# An antibody Fv against a bacterial plasmid stabilization protein

Target, plasmid stabilization protein: MTWTIKISAQAEKYYKRIDKNRWKAVKVKLNELSNLDSPLQHNQVRPLIGDLKGFYRMRIGKIRVIFTILEEEKIIAIVNILPRGNAY

Starting Fv, numbered sequentially along each chain: VH: EVQLLESGGGLVQPGGSLRLSCAASGFTFSSDGMSWVRQAPGKGLEWVSSIKDNGGTTYYADSVKGRFTISRDNSKNTLYLQMNSLRAEDTAVYYCARIASSKKFGSYAMDVWGQGTTVTVSS VL: QAVLTQPASLSASPGASASLTCTLRSGLNVRGKSIYWYQQKPGSPPQYLLRYFSDDIKQQGSGVPSRFSGSKDASANAGILLISGLQSEDEADYYCMIYDSGSRVFGGGTKLTVL

Modelled complex:
């Protein structure tokens, strides 16, 4: 039932630069994802296309979280955390 | 000392049935998923079926759906494969394998395999 | 179109390195898949080697030497098993596997010859 969140080194660089309140908001939303039967049930999650087919984004205020789902391993793999409006 | 031992293979005519068993020891059987994987003579590996730790969810390759049934008895540490309507192309060595789960890494590798039991479907 | 494609054979010298590829069909993206690798020697069941999704998400099988490692070539849509410092005992069949929509799918296998 509970998913494991794994954050990439690239995503870690970004979250270390954002203010504490934004980071707390990201952590709350990641916890919501981890407790769903499927992360795709979250209403703020959308699939990506093109070169990122197979990945998803979740919008948290001015921040986008880019992730994929390893269903067999029960892992939500966070590959990037970006400001809104950035490509990838 | 983790061990899996398959049994129940043999020679059977097309259209016949066999029931394979896989006896598990050396680990908490009820905590892990299990799989059957087969290998036809001189061929590669083919996944056949998997079952979750509690037996509540089962998965099948398209080639065996409707003919094979995977089940487990956690009180006996035993995995089963009921094979009906057997065909020549089902001829293979059948391995049972443990689908390990790790809370730390979330790995679902088939990390322990039995020696296999041979099923031959021939007139 | 096969889901996973592996070359049928590969030869390499002792002490050298071998790169074994596992190419996913169009419609699948290697960047979003864990690639599992298994070794099989004649007369024996397969043995789990390792799983690779990324440098942050990977697992070595129990007792598997560190000279076995995984990587990906995204431009080729392929997983890679790298075996460095090849030894004669590495001569075996190698299978990749992915999880796809409730199913486990193996590649056709590569026979590695160490000469």
């Amino acid at each position: 039932m509970t998913w494991t969140i794994k954050i990439s080194a690239q995503a870690e660089k970004y979250y270390k630069r954002i203010d504490k309140n934004r980071w707390k908001a990201v952590k709350v939303k990641l916890n919501e994802l981890s407790n769903l039967d499927s992360p795709l049930q979250h209403n703020q999650v959308r699939p990506l296309i093109g070169d990122l087919k197979g990945f998803y984004r979740m919008r948290i205020g001015k921040i986008r979280v880019i992730f994929t789902i390893l269903e067999e391993e029960k892992i939500i793999a966070i590959v990037n955390i970006l400001p809104r409006g950035n490509a990838y | 000392e983790v061990q899996l031992l398959e049994s129940g293979g043999g020679l059977v005519q097309p259209g016949g049935s066999l029931r394979l068993s896989c006896a598990a020891s050396g680990f908490t059987f009820s905590s892990d998923g299990m799989s059957w994987v087969r290998q036809a003579p001189g061929k590669g590996l083919e996944w056949v079926s998997s079952i979750k730790d509690n037996g509540g969810t089962t998965y099948y390759a398209d080639s065996v759906k409707g003919r094979f049934t995977i089940s487990r008895d956690n009180s006996k540490n035993t995995l089963y494969l009921q094979m009906n309507s057997l065909r020549a192309e089902d001829t293979a060595v059948y391995y049972c394998a443990r689908i390990a789960s790790s809370k730390k890494f979330g790995s679902y590798a088939m990390d322990v395999w039995g020696q296999g039991t041979t099923v031959t479907v021939s007139s | 179109q096969a889901v996973l494609t592996q070359p049928a054979s590969l030869s390499a010298s002792p002490g050298a390195s071998a790169s074994l590829t596992c190419t996913l069909r169009s419609g699948l993206n290697v960047r979003g898949k864990s690639i599992y690798w298994y070794q099989q020697k004649p007369g024996s069941p397969p043995q789990y080697l390792l799983r690779y999704f990324s440098d942050d998400i990977k697992q070595q099988g129990s007792g598997v030497p560190s000279r076995f490692s995984g990587s990906k070539d995204a431009s080729a849509n392929a997983g890679i098993l790298l075996i460095s410092g090849l030894q004669s005992e590495d001569e075996a069949d190698y299978y990749c596997m992915i999880y796809d929509s409730g199913s486990r799918v193996f590649g056709g296998g590569t026979k590695l010859t160490v000469l």

All structures and binding outcomes here are computed predictions rather than measurements.

## VL and the target's acidic helix

Would replacing the starting sequence with the VL R51→K mutant improve our binder? Prediction: no, it is a setback.

VL R51 is a framework residue that lies against target E73 and forms a salt bridge with it. Lysine keeps the charge, but it is shorter and lacks arginine's flat guanidinium group, which pairs well with a carboxylate. That geometry may matter, although the mutant cannot be placed reliably on the target, so its contacts are unknown.

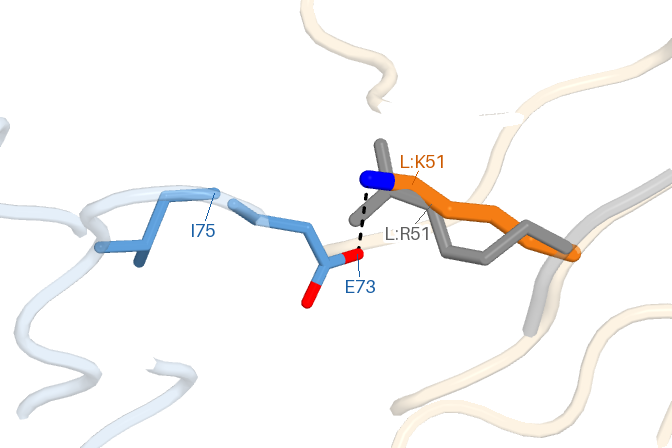
VL R51→K beside target E73 and I75, with the old side chain in gray, the new one in orange and target residues in blue. Dashes in these pictures mark polar contacts in a single prediction; the description keeps to bonds found in a majority of the models.

Does VL Y99→S hurt binding? Prediction: yes, it does.

In CDR-L3, the tyrosine rests against target E72. Serine retains a hydroxyl but gives up the ring and most of the reach. The mutant has no dependable modelled pose, so its contacts cannot tell us why it suffers in this background. The starting design remains the parent sequence.

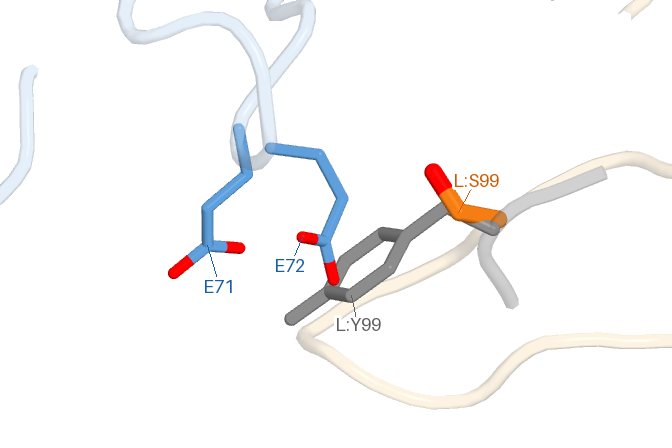
VL Y99→S with target E71 and E72.

## The VL loops across the target's loop, sheet and helix

Is the VL G32→A mutant a stronger or weaker binder than the parent sequence? Prediction: much stronger.

The CDR-L1 glycine only grazes target F55, T68 and L70. Alanine settles against G54 and F55 in a target loop, and VL F53 gains a contact with target V79. The added methyl group probably fills a small nonpolar gap, and it may also steady the CDR. This mutant becomes the parent sequence.

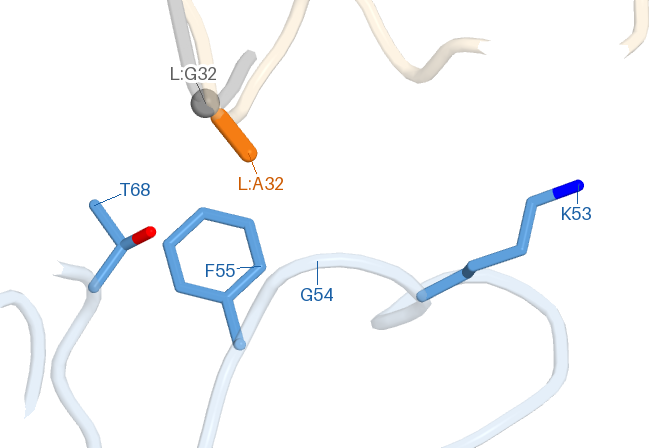
VL G32→A with target K53, G54, F55 and T68.

Would adopting VL F53→Y improve on the parent sequence? Prediction: no, it is a step back.

This CDR-L2 phenylalanine lies across T68, L70, A77 and V79, a largely nonpolar patch on the target's strands. Tyrosine keeps the first three contacts but loses V79. Nearby, VL D56 loses both its contact with target S8 and its hydrogen bond to the backbone of target A9. The extra hydroxyl seems to fit poorly and may nudge the whole CDR.

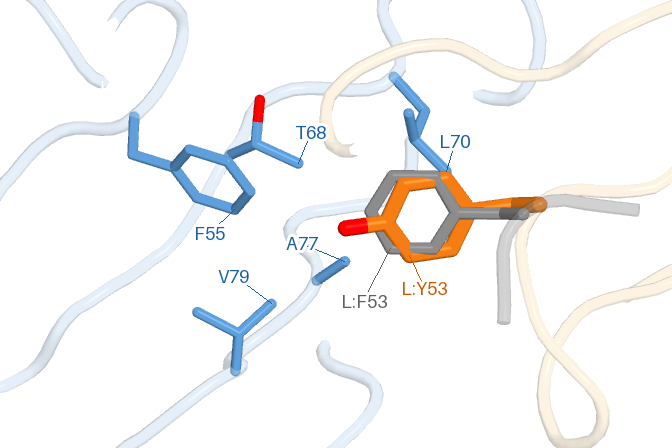
VL F53→Y with target F55, T68, L70, A77 and V79.

Does VL R104→K weaken binding? Prediction: no, binding is essentially unchanged.

The CDR-L3 arginine forms a salt bridge with target E72, whereas lysine makes no lasting contact with the target. The bridge apparently contributes little overall, as can happen when the attraction barely repays the cost of stripping water from both charges. The parent sequence keeps its arginine.

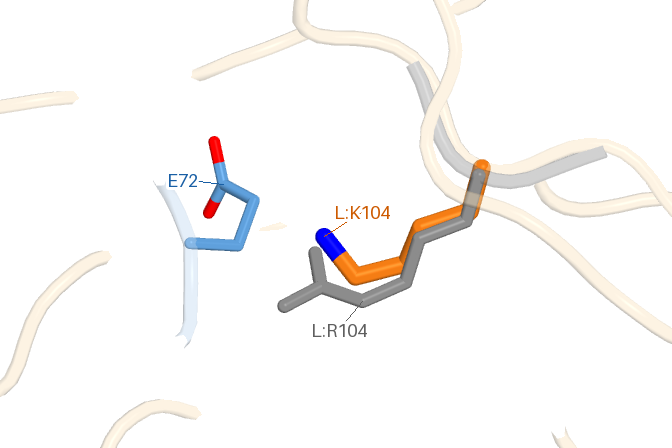
VL R104→K with target E72.

Does the VL I57→F mutant bind more strongly or more weakly than the parent sequence? Prediction: far more weakly.

In CDR-L2, the isoleucine nestles against K6, I75 and A77 on the target's strands. Phenylalanine still meets target K6 and A77 but trades I75 for I7. Both side chains are hydrophobic, so shape is the likely problem: a long, flat ring may not sit where a compact, branched chain does.

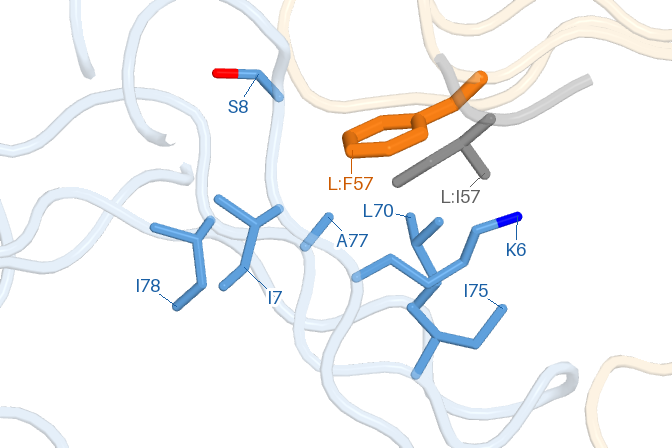
VL I57→F among target residues including K6, I7, I75 and A77.

Would switching to the VL Y99→N mutant give us a better binder? Prediction: no, it is a large setback.

Asparagine is smaller and more polar than tyrosine, yet it lies against target E72 just as the ring does. The contacts do not explain a loss of this size.

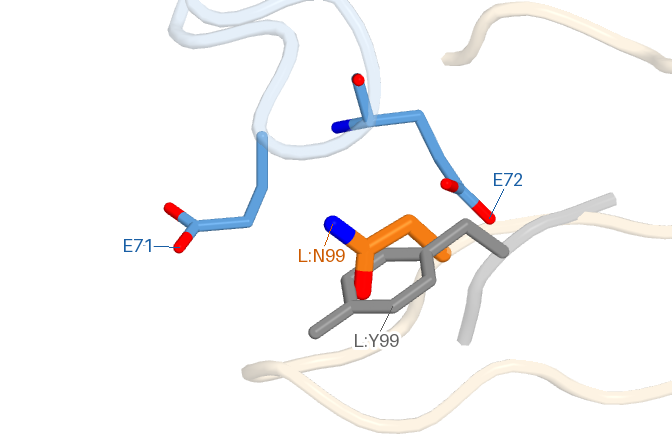
VL Y99→N with target E71 and E72.

## CDR-H3 and the VL contacts on the helix and sheet

Does VH Y108→G hurt binding? Prediction: no, it helps.

The CDR-H3 tyrosine presses against target E72 and E73, which glycine hardly reaches. Meanwhile, VH S102 picks up a contact with target K74. The ring may crowd the two glutamates, or glycine's flexibility may let the CDR settle more comfortably. The change joins VL G32→A in the parent sequence.

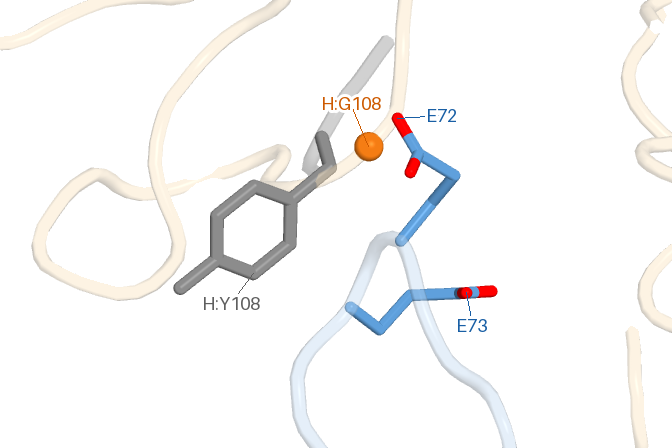
VH Y108→G with target E72 and E73.

Is VL R104→K, made in this new parent sequence, a stronger or weaker binder? Prediction: neither, the two are about on par.

Here the arginine both touches target E72 and forms a salt bridge with it. Lysine again holds no steady contact, and VL Y99 also loses its packing against target E71. A neutral result in two backgrounds supports the inference that this bridge is dispensable. The change is not carried forward.

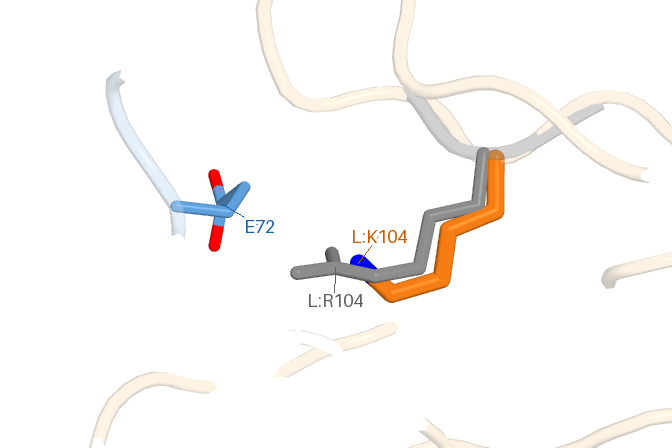
VL R104→K beside target E72.

Would trading the parent sequence for the VL F53→I mutant be an improvement? Prediction: no, it is a major setback.

Of the phenylalanine's partners, target T68, L70, A77 and V79, isoleucine retains only L70. The contact between VH S102 and target K74 also disappears. Hydrophobicity alone seems insufficient here, since a short, branched side chain cannot span the sheet as the ring does.

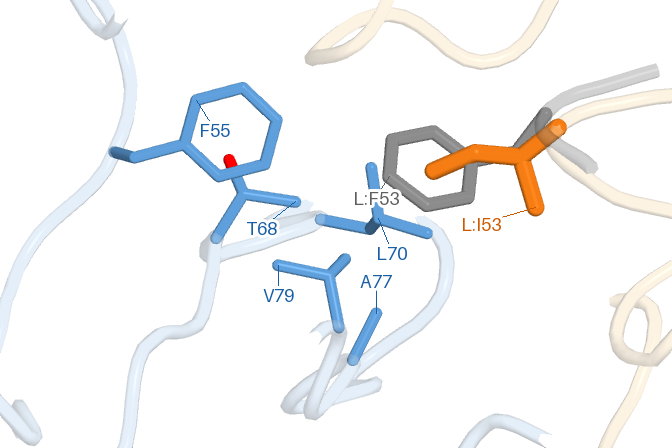
VL F53→I with target F55, T68, L70, A77 and V79.

Does VL Y99→S harm binding in the present parent sequence? Prediction: no, binding stays about the same.

The tyrosine now hydrogen-bonds to target E71 and lies against both E71 and E72, while serine keeps only the E72 contact. The contacts do not explain why this costs so little. The same change is harmful in the starting design, which suggests that tolerance here depends on the rest of the interface. The tyrosine stays.

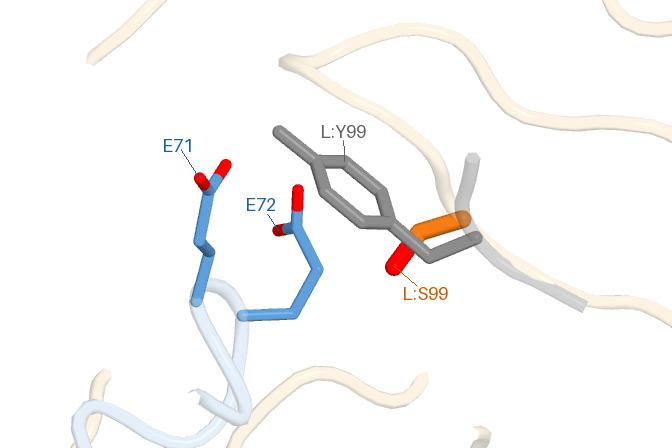
VL Y99→S beside target E71 and E72.

Is the VL Y99→K mutant stronger or weaker than the parent sequence? Prediction: much weaker.

Lysine forms salt bridges with target E71 and E72 and still rests against E72. It gives up the tyrosine's hydrogen bond and packing with E71, and VL D56 loses touch with target S8. Partly burying a charge may cost more than the bridges return, or the Fv may shift unfavorably. Complementary charges do not guarantee better predicted binding.

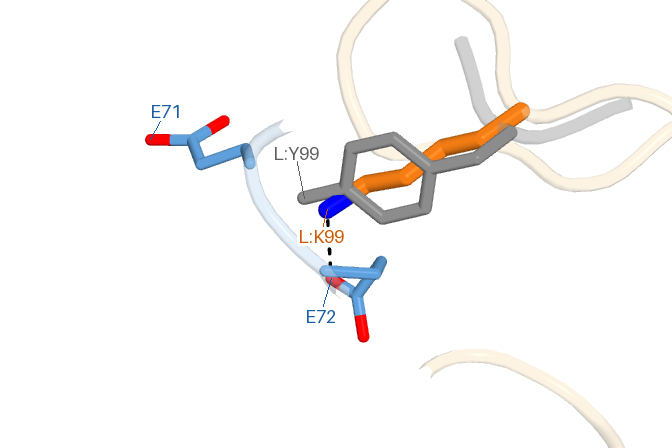
VL Y99→K with target E71 and E72.

## Around target E73 and K74

Would adding VH G106→P to the parent sequence improve our binder? Prediction: yes, it is an improvement.

This CDR-H3 glycine has no persistent contact with the target, whereas proline lays its ring against target E73 and K74. VH S102 lets go of K74, and VL I57 gains target L70. Proline plausibly supplies packing surface while stiffening a flexible loop. The change is carried into the parent sequence.

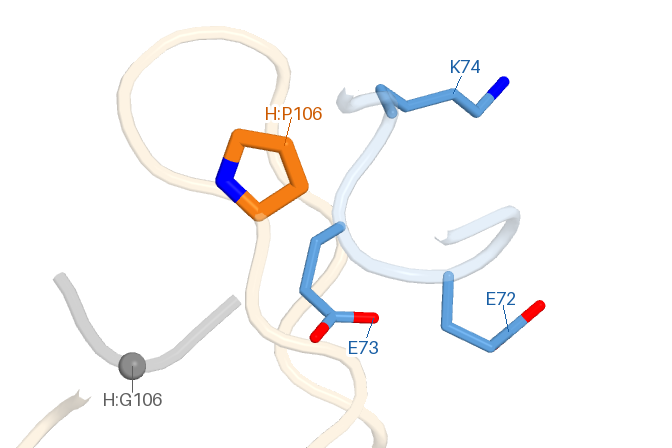
VH G106→P with target E72, E73 and K74, the old binder overlaid on the new pose.

Does VL R51→N hurt binding? Prediction: yes, binding suffers.

Asparagine hydrogen-bonds to target E73, replacing the arginine's salt bridge and packing. VL Y36 gains packing against E73, but VH P106 loses target E73 and K74, and VL I57 loses target L70. Since lysine also falls short here, the position appears to need arginine's combination of charge, reach and shape.

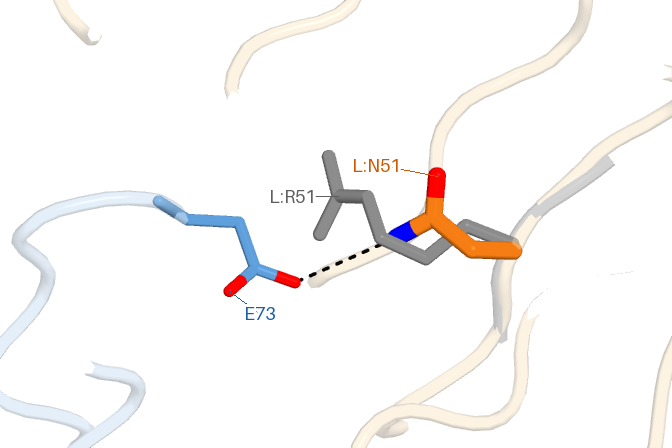
VL R51→N with target E73.

## The nonpolar patch and its neighboring loop

Is the VL F53→L mutant a stronger or weaker binder than the parent sequence? Prediction: far weaker.

Phenylalanine covers target T68, L70, A77 and V79. With leucine, no trustworthy arrangement of the complex emerges, so we cannot say which contacts survive. Taken with tyrosine and isoleucine, the result suggests that this patch prefers a flat, wholly nonpolar ring.

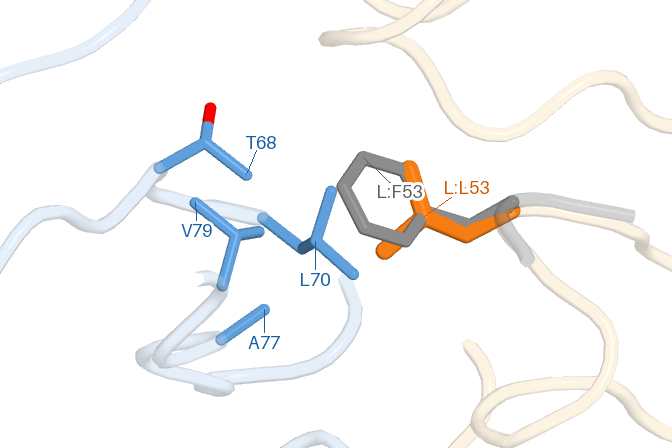
VL F53→L with target T68, L70, A77 and V79.

Would moving to the VL A32→I mutant improve on the parent sequence? Prediction: no, it is a setback.

Isoleucine touches target G54 and F55, as alanine does. However, VL N29 loses its hydrogen bonds to the backbone of target D51 and K53, and VL F53 loses target V79. The bulkier side chain probably props CDR-L1 away from the target, so this gap seems to suit a methyl group.

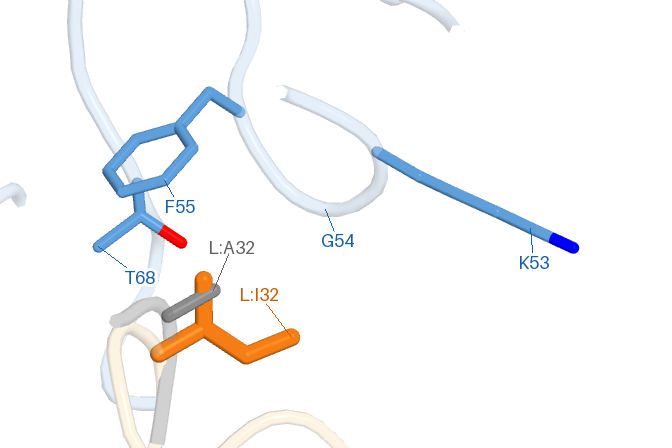
VL A32→I with target K53, G54, F55 and T68.

## The whole interface

The best design combines VL G32→A, VH Y108→G and VH G106→P. It is predicted to bind far better than the starting design, and its interface is modelled with confidence.

Its sequence is: VH: EVQLLESGGGLVQPGGSLRLSCAASGFTFSSDGMSWVRQAPGKGLEWVSSIKDNGGTTYYADSVKGRFTISRDNSKNTLYLQMNSLRAEDTAVYYCARIASSKKFPSGAMDVWGQGTTVTVSS VL: QAVLTQPASLSASPGASASLTCTLRSGLNVRAKSIYWYQQKPGSPPQYLLRYFSDDIKQQGSGVPSRFSGSKDASANAGILLISGLQSEDEADYYCMIYDSGSRVFGGGTKLTVL

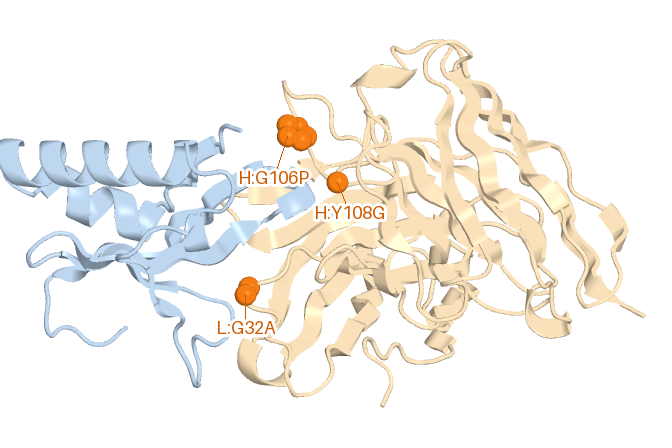
The final complex, with the target in pale blue, the binder in pale orange and side chains that differ from the start as orange spheres.

What does this target want from a binder? On its sheet, the predictions favor closely fitted nonpolar side chains: phenylalanine at VL 53 and isoleucine at VL 57. Against its G54 and F55, they favor a small alanine at VL 32, which leaves VL N29 within reach of the target backbone. At target E73 they favor arginine at VL 51, accompanied by hydrogen bonds from VL S34 and Y36, whose importance is untested. In CDR-H3, they prefer proline at VH 106 and glycine at VH 108.

Near target E71 and E72, tyrosine is the dependable choice at VL 99, where serine is tolerated in only one of two backgrounds, while VL 104 accepts arginine or lysine. The predictions argue against asparagine or lysine at VL 51 and VL 99, a bulky residue at VL 32, an aromatic ring at VL 57, and either an added hydroxyl or an aliphatic substitute at VL 53.